Client: Which surface of the target, a bacterial 7-alpha-hydroxysteroid dehydrogenase, does my nanobody cover?

The target is: MLEGGGGRESPDQISVDTIERDFHLNVFAAWRLCQLVAPHMNKAGYGSIINISSMSSINKSPAMSGYASSKAALNHMVANLAHDFGPNIRINAVGPGAIRTAALEKVLKPEIEKRMLSHTPLQRLGEPEDIARAVLFFASPISSWISGQTLFVNGGGVQTLD

The starting nanobody is: EVQLVESGGGVVQPGGSLRLSCAASGFTVSDAIMSWVRQAPGKGPEWVSSIHPLVDITLYADSVKGRFTISRDNSKNTLYLQMNSLRPEDTALYYCAKEALFGFGYIDYSSQGTLVTVSS

Predicted starting complex, target first:
């Protein structure tokens, strides 16, 4: 079931250390990065902070509660910090769906891919470039009226192995 | 091609020390979340330590806190785990891992592992 490393863990067996790690890496590190960059962006008079969330932040899946909770907390952090960082700094998040990464390729079989695509209106898995383009959108002045938002980039799909 | 090659394992008496090294190629170690994971005989994988690429954050499992230190040397593209005050329960296969960019909780690449045995 699990190949190539981590993944799903039963909530009655997952260690608190693993949950703490998730929050440190996904929430506290992001908060710390905001603290480090905000003075420079304020001095420049503008800035755009883009965080990477996940469809897991809103999906309801078994054995994903620690990771999913940390990503949901990140989404809320982004929404609230927009109020602290305006008017000079925008802060947003991109929430990827099922992206064809090296980790996904290790477990991907034709039958699994077909099942994922049955829930994906655009009928393909995402590529890292699809996410990169959303990040560029938020980095660009074209998104100057957007702050505090999480944009899910998922081909319209709700399934993920994220 | 991403490769992770670890070294430094061996047999040591309780209370002893070892330093594990993990040489990376195909990516820059300071650009990724890097972790040490161990697997004791008959048990599942256990996360040991992680180091964040951009901020000065190092994380440790409670079982190793105060005894183990994770670090990296960017000039050698190498990750380290300094293990002090070793105990028999630290006996395990130790490996290093690079985490997936968009799949947090999934290991993108891992090393083969080096055995650490703590015994009299």
């Amino acid at each position: 079931m699990l190949e190539g490393g981590g993944g799903r863990e039963s909530p009655d067996q997952i260690s608190v250390d693993t949950i703490e790690r998730d929050f440190h890496l996904n929430v506290f590190a992001a908060w710390r990065l905001c603290q480090l960059v905000a003075p420079h962006m304020n001095k420049a008079g503008y800035g755009s902070i883009i965080n990477i969330s996940s469809m897991s932040s809103i999906n309801k899946s078994p054995a994903m509660s620690g990771y999913a909770s940390s990503k949901a907390a990140l989404n809320h952090m982004v929404a609230n910090l927009a109020h602290d960082f305006g008017p000079n700094i925008r802060i947003n998040a991109v929430g990827p769906g099922a992206i064809r990464t090296a980790a996904l390729e290790k477990v991907l079989k034709p039958e699994i891919e077909k099942r994922m695509l049955s829930h994906t209106p655009l009928q393909r898995l995402g590529e890292p470039e699809d996410i990169a383009r959303a990040v560029l959108f938020f980095a660009s002045p074209i998104s100057s009226w957007i702050s505090g938002q999480t944009l899910f980039v998922n081909g319209g799909g709700v399934q993920t192995l994220d | 091609e991403v490769q992770l090659v670890e070294s430094g394992g061996g047999v040591v008496q309780p209370g002893g020390s070892l330093r594990l090294s993990c040489a990376a190629s195909g990516f820059t170690v300071s650009d990724a979340i890097m972790s040490w994971v161990r697997q004791a005989p008959g048990k599942g994988p256990e996360w040991v330590s992680s180091i964040h690429p951009l901020v000065d954050i190092t994380l440790y499992a409670d079982s190793v806190k105060g005894r183990f230190t994770i670090s990296r040397d960017n000039s050698k593209n190498t990750l380290y785990l300094q293990m002090n005050s070793l105990r028999p329960e630290d006996t395990a296969l130790y490996y290093c891992a690079k985490e997936a960019l968009f799949g947090f909780g999934y290991i993108d690449y891992s090393s083969q592992g080096t055995l650490v045995t703590v015994s009299s």

Consultant: It covers the target's helical face from Asp17 to Leu33, a glycine-rich loop near the N-terminus, and a hydrophobic patch around Ile52 and Ile131. Numbering is sequential along each chain, not by an antibody scheme. All structures and effects here are predicted, and none is measured.

Client: What do the swaps S50D and G105T do?

Consultant: This variant ranks lower than the start. Binder Ser50 originally hydrogen-bonds to target Arg21, while Gly105, in the CDR3 loop, pairs backbones with target Gly7. Branched threonine may not fit where glycine does, but the variant has no reliable pose to check.

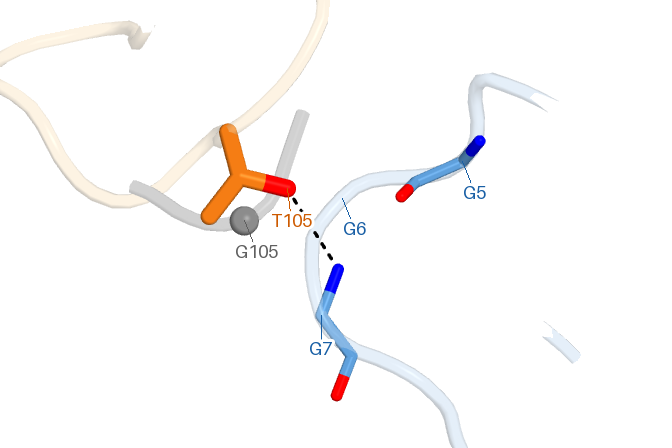
G105T is shown with the old residue gray, the new one orange, and target Gly5, Gly6 and Gly7 blue. Here and below, any dashes link polar atoms that lie close in one sampled model; some don't hold up in repeat predictions, and the text doesn't count them.

Client: How about V55K with D108T?

Consultant: Predicted affinity decreases. Val55, in the binder's CDR2, lies against target Arg32 and Leu33, and binder Asp108 has a backbone hydrogen bond with target Lys106. The new placement is uncertain, though lysine beside arginine could bring charge repulsion.

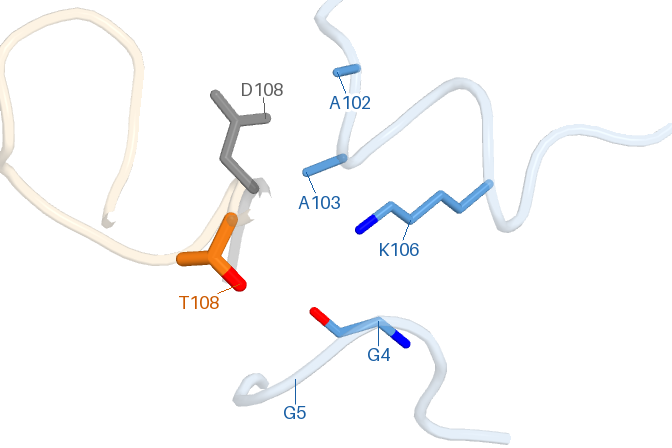
D108T is overlaid on the earlier pose, near target Ala102, Ala103 and Lys106.

Client: And I33L with L59H?

Consultant: The pair underperforms in silico. Binder Ile33, in CDR1, and Leu59 both touch target Leu25, with Leu59 also reaching Arg21 and His24. Altered branching and a polar ring might disturb that hydrophobic fit, although the new contacts cannot be trusted.

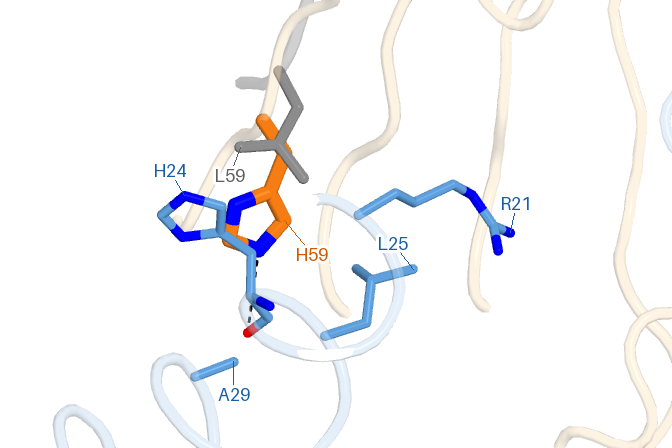
L59H appears with target Arg21, His24, Leu25 and Ala29.

Client: What happens with I33D and I57N?

Consultant: They are predicted to weaken binding. These binder isoleucines cover target Leu25 and Ala29, respectively. No dependable pose emerges, plausibly because polar groups give up water and get little back from nonpolar partners.

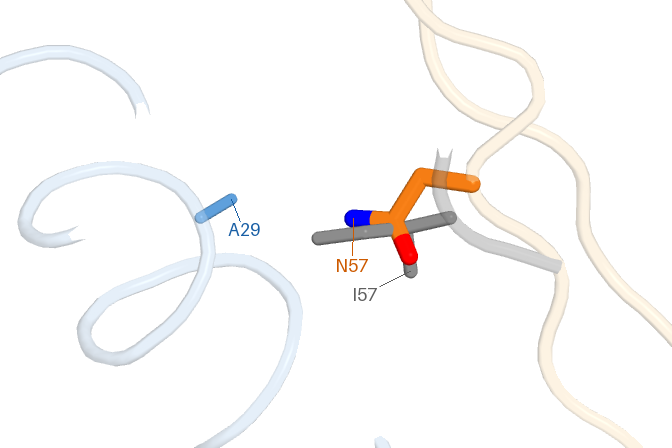
I57N is superimposed on the earlier pose beside target Ala29.

Client: What about F104L and I107Y in CDR3?

Consultant: The ranking is essentially unchanged, so the start remains the current lead. Binder Phe104 only grazes target Tyr67, whereas Leu104 makes a backbone hydrogen bond with it and touches Pro96. Binder position 107 trades target Gly5 for Glu3 and Gly4. Other hydrogen bonds appear, but the salt bridge from binder Glu99 to target Arg21 disappears, so gains and losses may cancel.

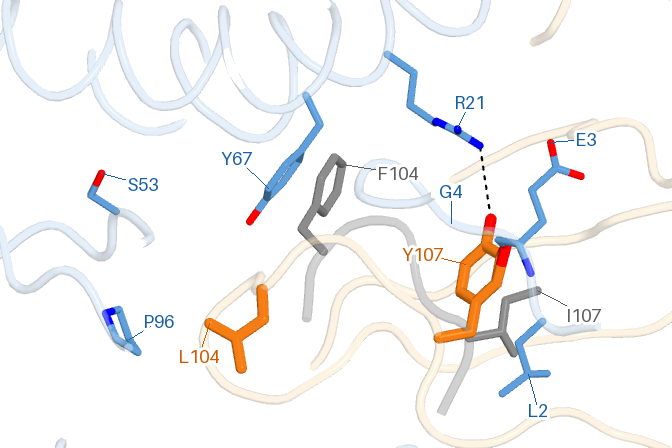
F104L and I107Y are shown with target residues including Glu3, Gly4, Tyr67 and Pro96.

Client: How do F102Y and G105S fare?

Consultant: Predicted affinity increases greatly, making this the current lead. Binder Phe102 contacts target Ile52, Pro128 and Ile131; Tyr102 keeps both isoleucines and exchanges Pro128 for Pro96, Ile99 and Thr101. A ring with a hydroxyl may suit this hydrophobic patch with its polar threonine. Binder Ser105 loses the backbone bond to target Gly7 and finds no lasting partner, while binder Val55 gains target Ala29. The contacts point toward tyrosine, but neither swap is tested alone.

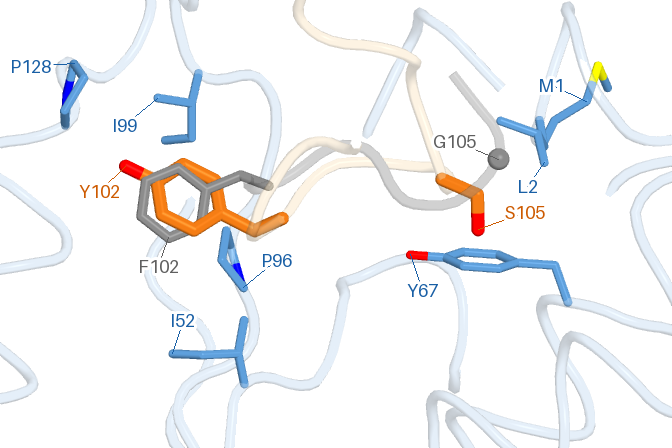
F102Y and G105S appear with target residues including Ile52, Pro96, Ile99 and Pro128.

Client: On that background, what do I57R and G103Y do?

Consultant: The variant ranks far lower. Binder Ile57 rests on target Ala29, and Gly103 has no consistent partner. Arginine puts charge at a nonpolar contact and tyrosine could crowd CDR3, but without a credible pose both explanations are conjecture.

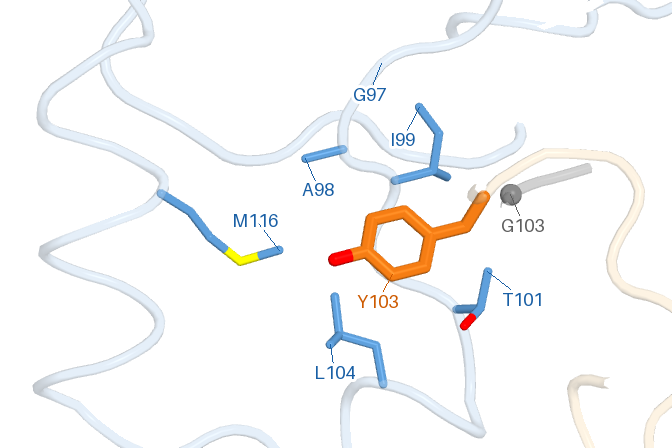
G103Y is shown with target Ala98, Ile99, Thr101, Leu104 and Met116.

Client: And S105G with D108E?

Consultant: That is computed to be highly unfavorable. In the current lead, binder Ser105 has no stable contact and Asp108 just brushes target Ala103 and Lys106. The variant cannot be placed reliably, and the contacts do not explain the drop.

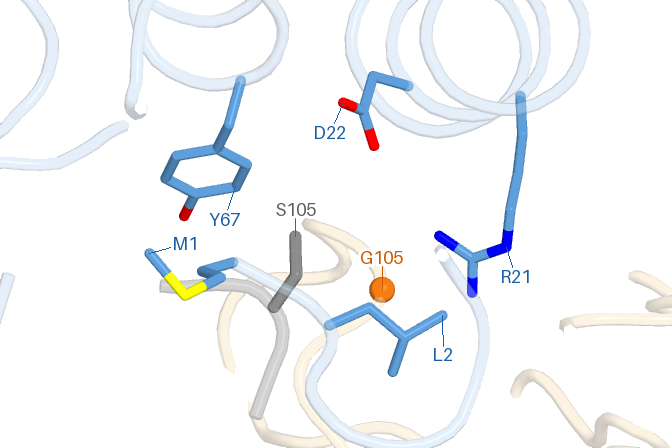
S105G is laid onto the earlier pose, with target Met1, Leu2, Arg21, Asp22 and Tyr67.

Client: What comes of I33F with E99Y?

Consultant: Predicted affinity decreases sharply. Tyrosine cannot replace the salt bridge between binder Glu99 and target Arg21, and phenylalanine may be too bulky where binder Ile33 meets target Leu25. The resulting arrangement is unresolved.

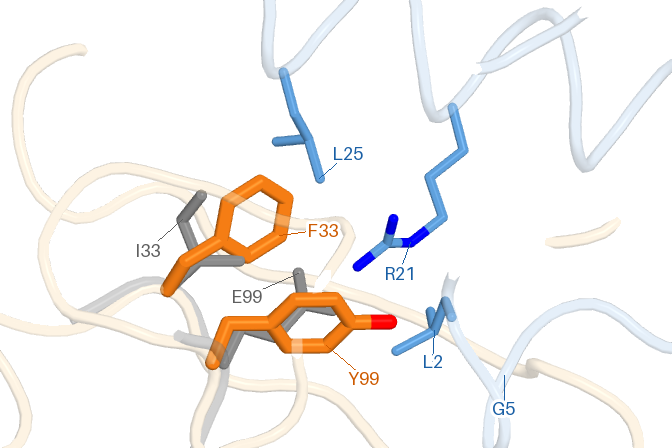
I33F and E99Y are overlaid on the earlier pose, with target Leu2, Gly5, Arg21 and Leu25.

Client: Suppose I33L is paired with I57R?

Consultant: It underperforms badly in silico, with no convincing pose. The binder isoleucines that meet target Leu25 and Ala29 are both replaced, possibly spoiling the fit along the helix. Each swap also occurs in an earlier lower-ranking pair, but never alone.

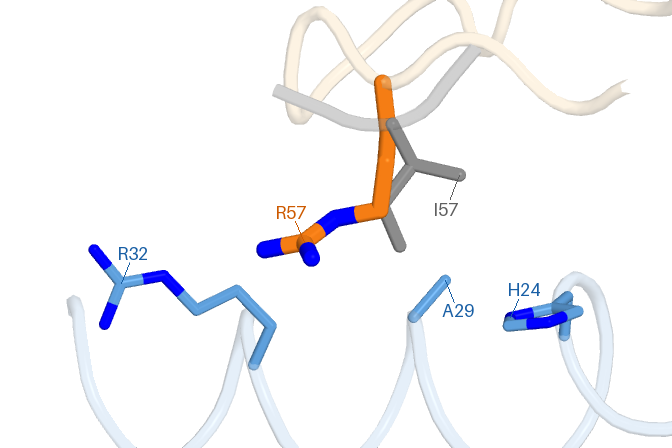
I57R appears beside target His24, Ala29 and Arg32.

Client: What about F104P with S105G?

Consultant: This ranks lower. Neither binder residue holds a steady contact in the current lead. Pro104 gains a backbone hydrogen bond with target Gly7 and sits against Met64 and Tyr67, while Gly105 skims target Gly6. Those added contacts do not account for the decline; altered loop shape might.

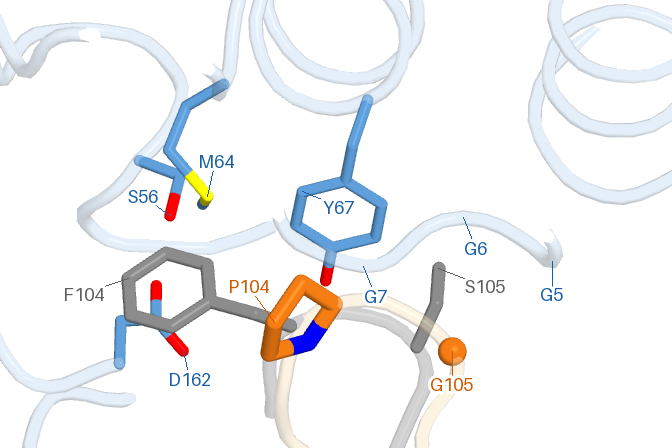
F104P and S105G are shown with target residues including Gly6, Gly7, Met64 and Tyr67.

Client: How do I57M and I107Y compare?

Consultant: They are predicted to strengthen binding greatly, and both join the current lead. Where binder Ile57 reaches only target Ala29, Met57 also meets His24 and Phe28, perhaps because its long, flexible side chain can settle against their rings. Binder position 107 makes only glancing contacts before and after. Its neighbour Tyr106, however, gains packing on target Thr18 and Asp22 and a hydrogen bond to Asp22, while binder Tyr102 loses target Ile52. Either swap, or both, could be responsible.

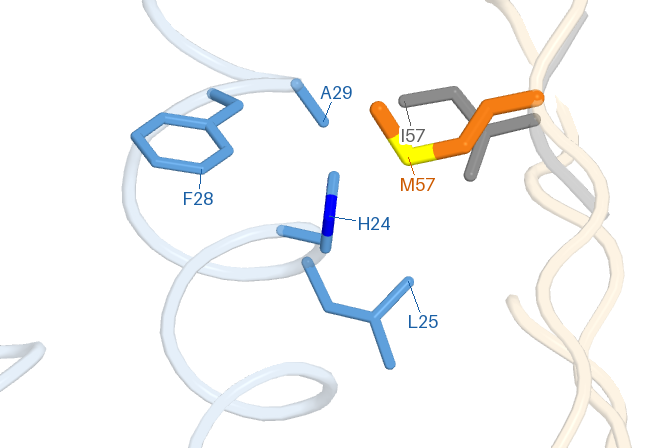
I57M appears with target His24, Leu25, Phe28 and Ala29.

Client: What follows from E99D and G103V?

Consultant: The variant ranks far lower. Aspartate keeps the charge of binder Glu99 but may be too short to reach target Arg21. Binder Gly103 lightly touches target Met64 and Tyr67, and valine could restrict the loop there. The pose is too uncertain to tell.

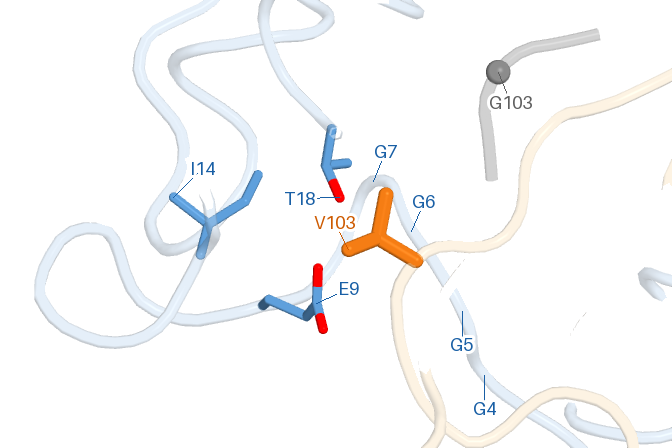
G103V is superimposed on the earlier pose, with target Gly4 through Gly7, Glu9, Ile14 and Thr18.

Client: And Y106G with Y107I?

Consultant: Predicted affinity decreases steeply. Binder Tyr106 spans target Gly5 through Gly7, Thr18, Arg21 and Asp22, hydrogen-bonding to Asp22 and the Gly7 backbone. Gly106 and Ile107 instead bond to the backbone of target Met1, with Ile107 against Leu2 and Glu3. Binder Tyr102 also trades target Thr101 for Pro128. Losing the ring that links the target's loop and helix is a likely cost.

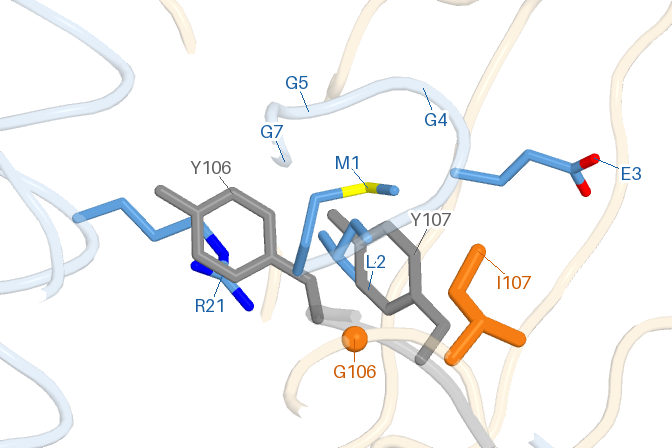
Y106G and Y107I are shown with target residues including Met1, Leu2, Glu3, Gly7 and Arg21.

Client: What do Y102E and F104M do?

Consultant: They are computed to be strongly unfavorable. In the current lead, binder Tyr102 lies against target Pro96, Ile99, Thr101 and Ile131, and Phe104 now nestles among target Ala98, Leu104, Met116 and Leu161. Glu102 merely grazes target Ile52 and Lys71, and Met104 brushes target Tyr67. Binder Tyr106 loses some packing too. A carboxylate probably suits this nonpolar surface poorly, though both rings go at once.

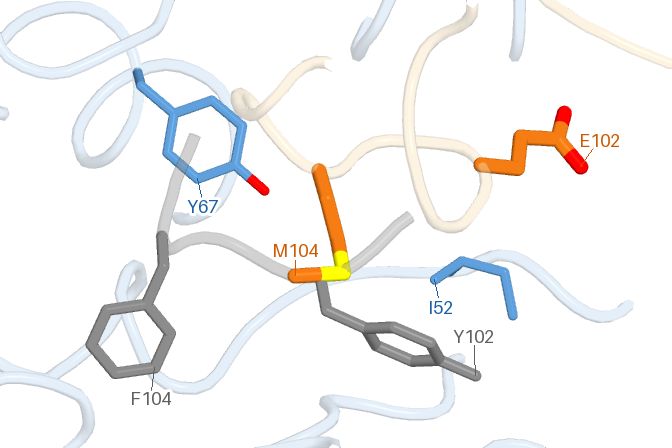
Y102E and F104M appear near target Ile52 and Tyr67, with the old binder laid onto the new pose.

Client: Which design is best overall?

Consultant: The one carrying F102Y, G105S, I57M and I107Y, which ranks far higher than the start and has a confidently predicted interface.

Its sequence is: EVQLVESGGGVVQPGGSLRLSCAASGFTVSDAIMSWVRQAPGKGPEWVSSIHPLVDMTLYADSVKGRFTISRDNSKNTLYLQMNSLRPEDTALYYCAKEALYGFSYYDYSSQGTLVTVSS

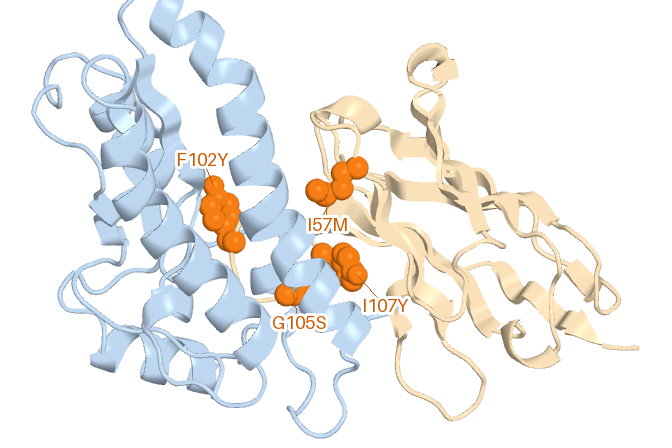
The whole complex shows the target pale blue, the binder pale orange, and side chains changed from the start as orange spheres.

Client: So what does this target want from a binder?

Consultant: Along the target helix, the predictions favor nonpolar side chains: binder Ile33 and Leu59 on target Leu25, Met57 across target His24, Phe28 and Ala29, and Val55 by target Leu33. They also favor keeping binder Glu99 opposite target Arg21.

In CDR3 they favor aromatic rings, with Tyr102 and Phe104 on the target's hydrophobic patches and Tyr106 joining its glycine-rich loop to Asp22. Binder Ser105 and Tyr107 belong to the favored combination despite little direct contact.

The predictions argue against charged or polar replacements at binder positions 33, 55, 57 and 59, reshaping Ile33, an acid at 102, enlarging Gly103, and glycine at 105 or 106. Because the swaps all come in pairs, each preference for a single position remains an inference.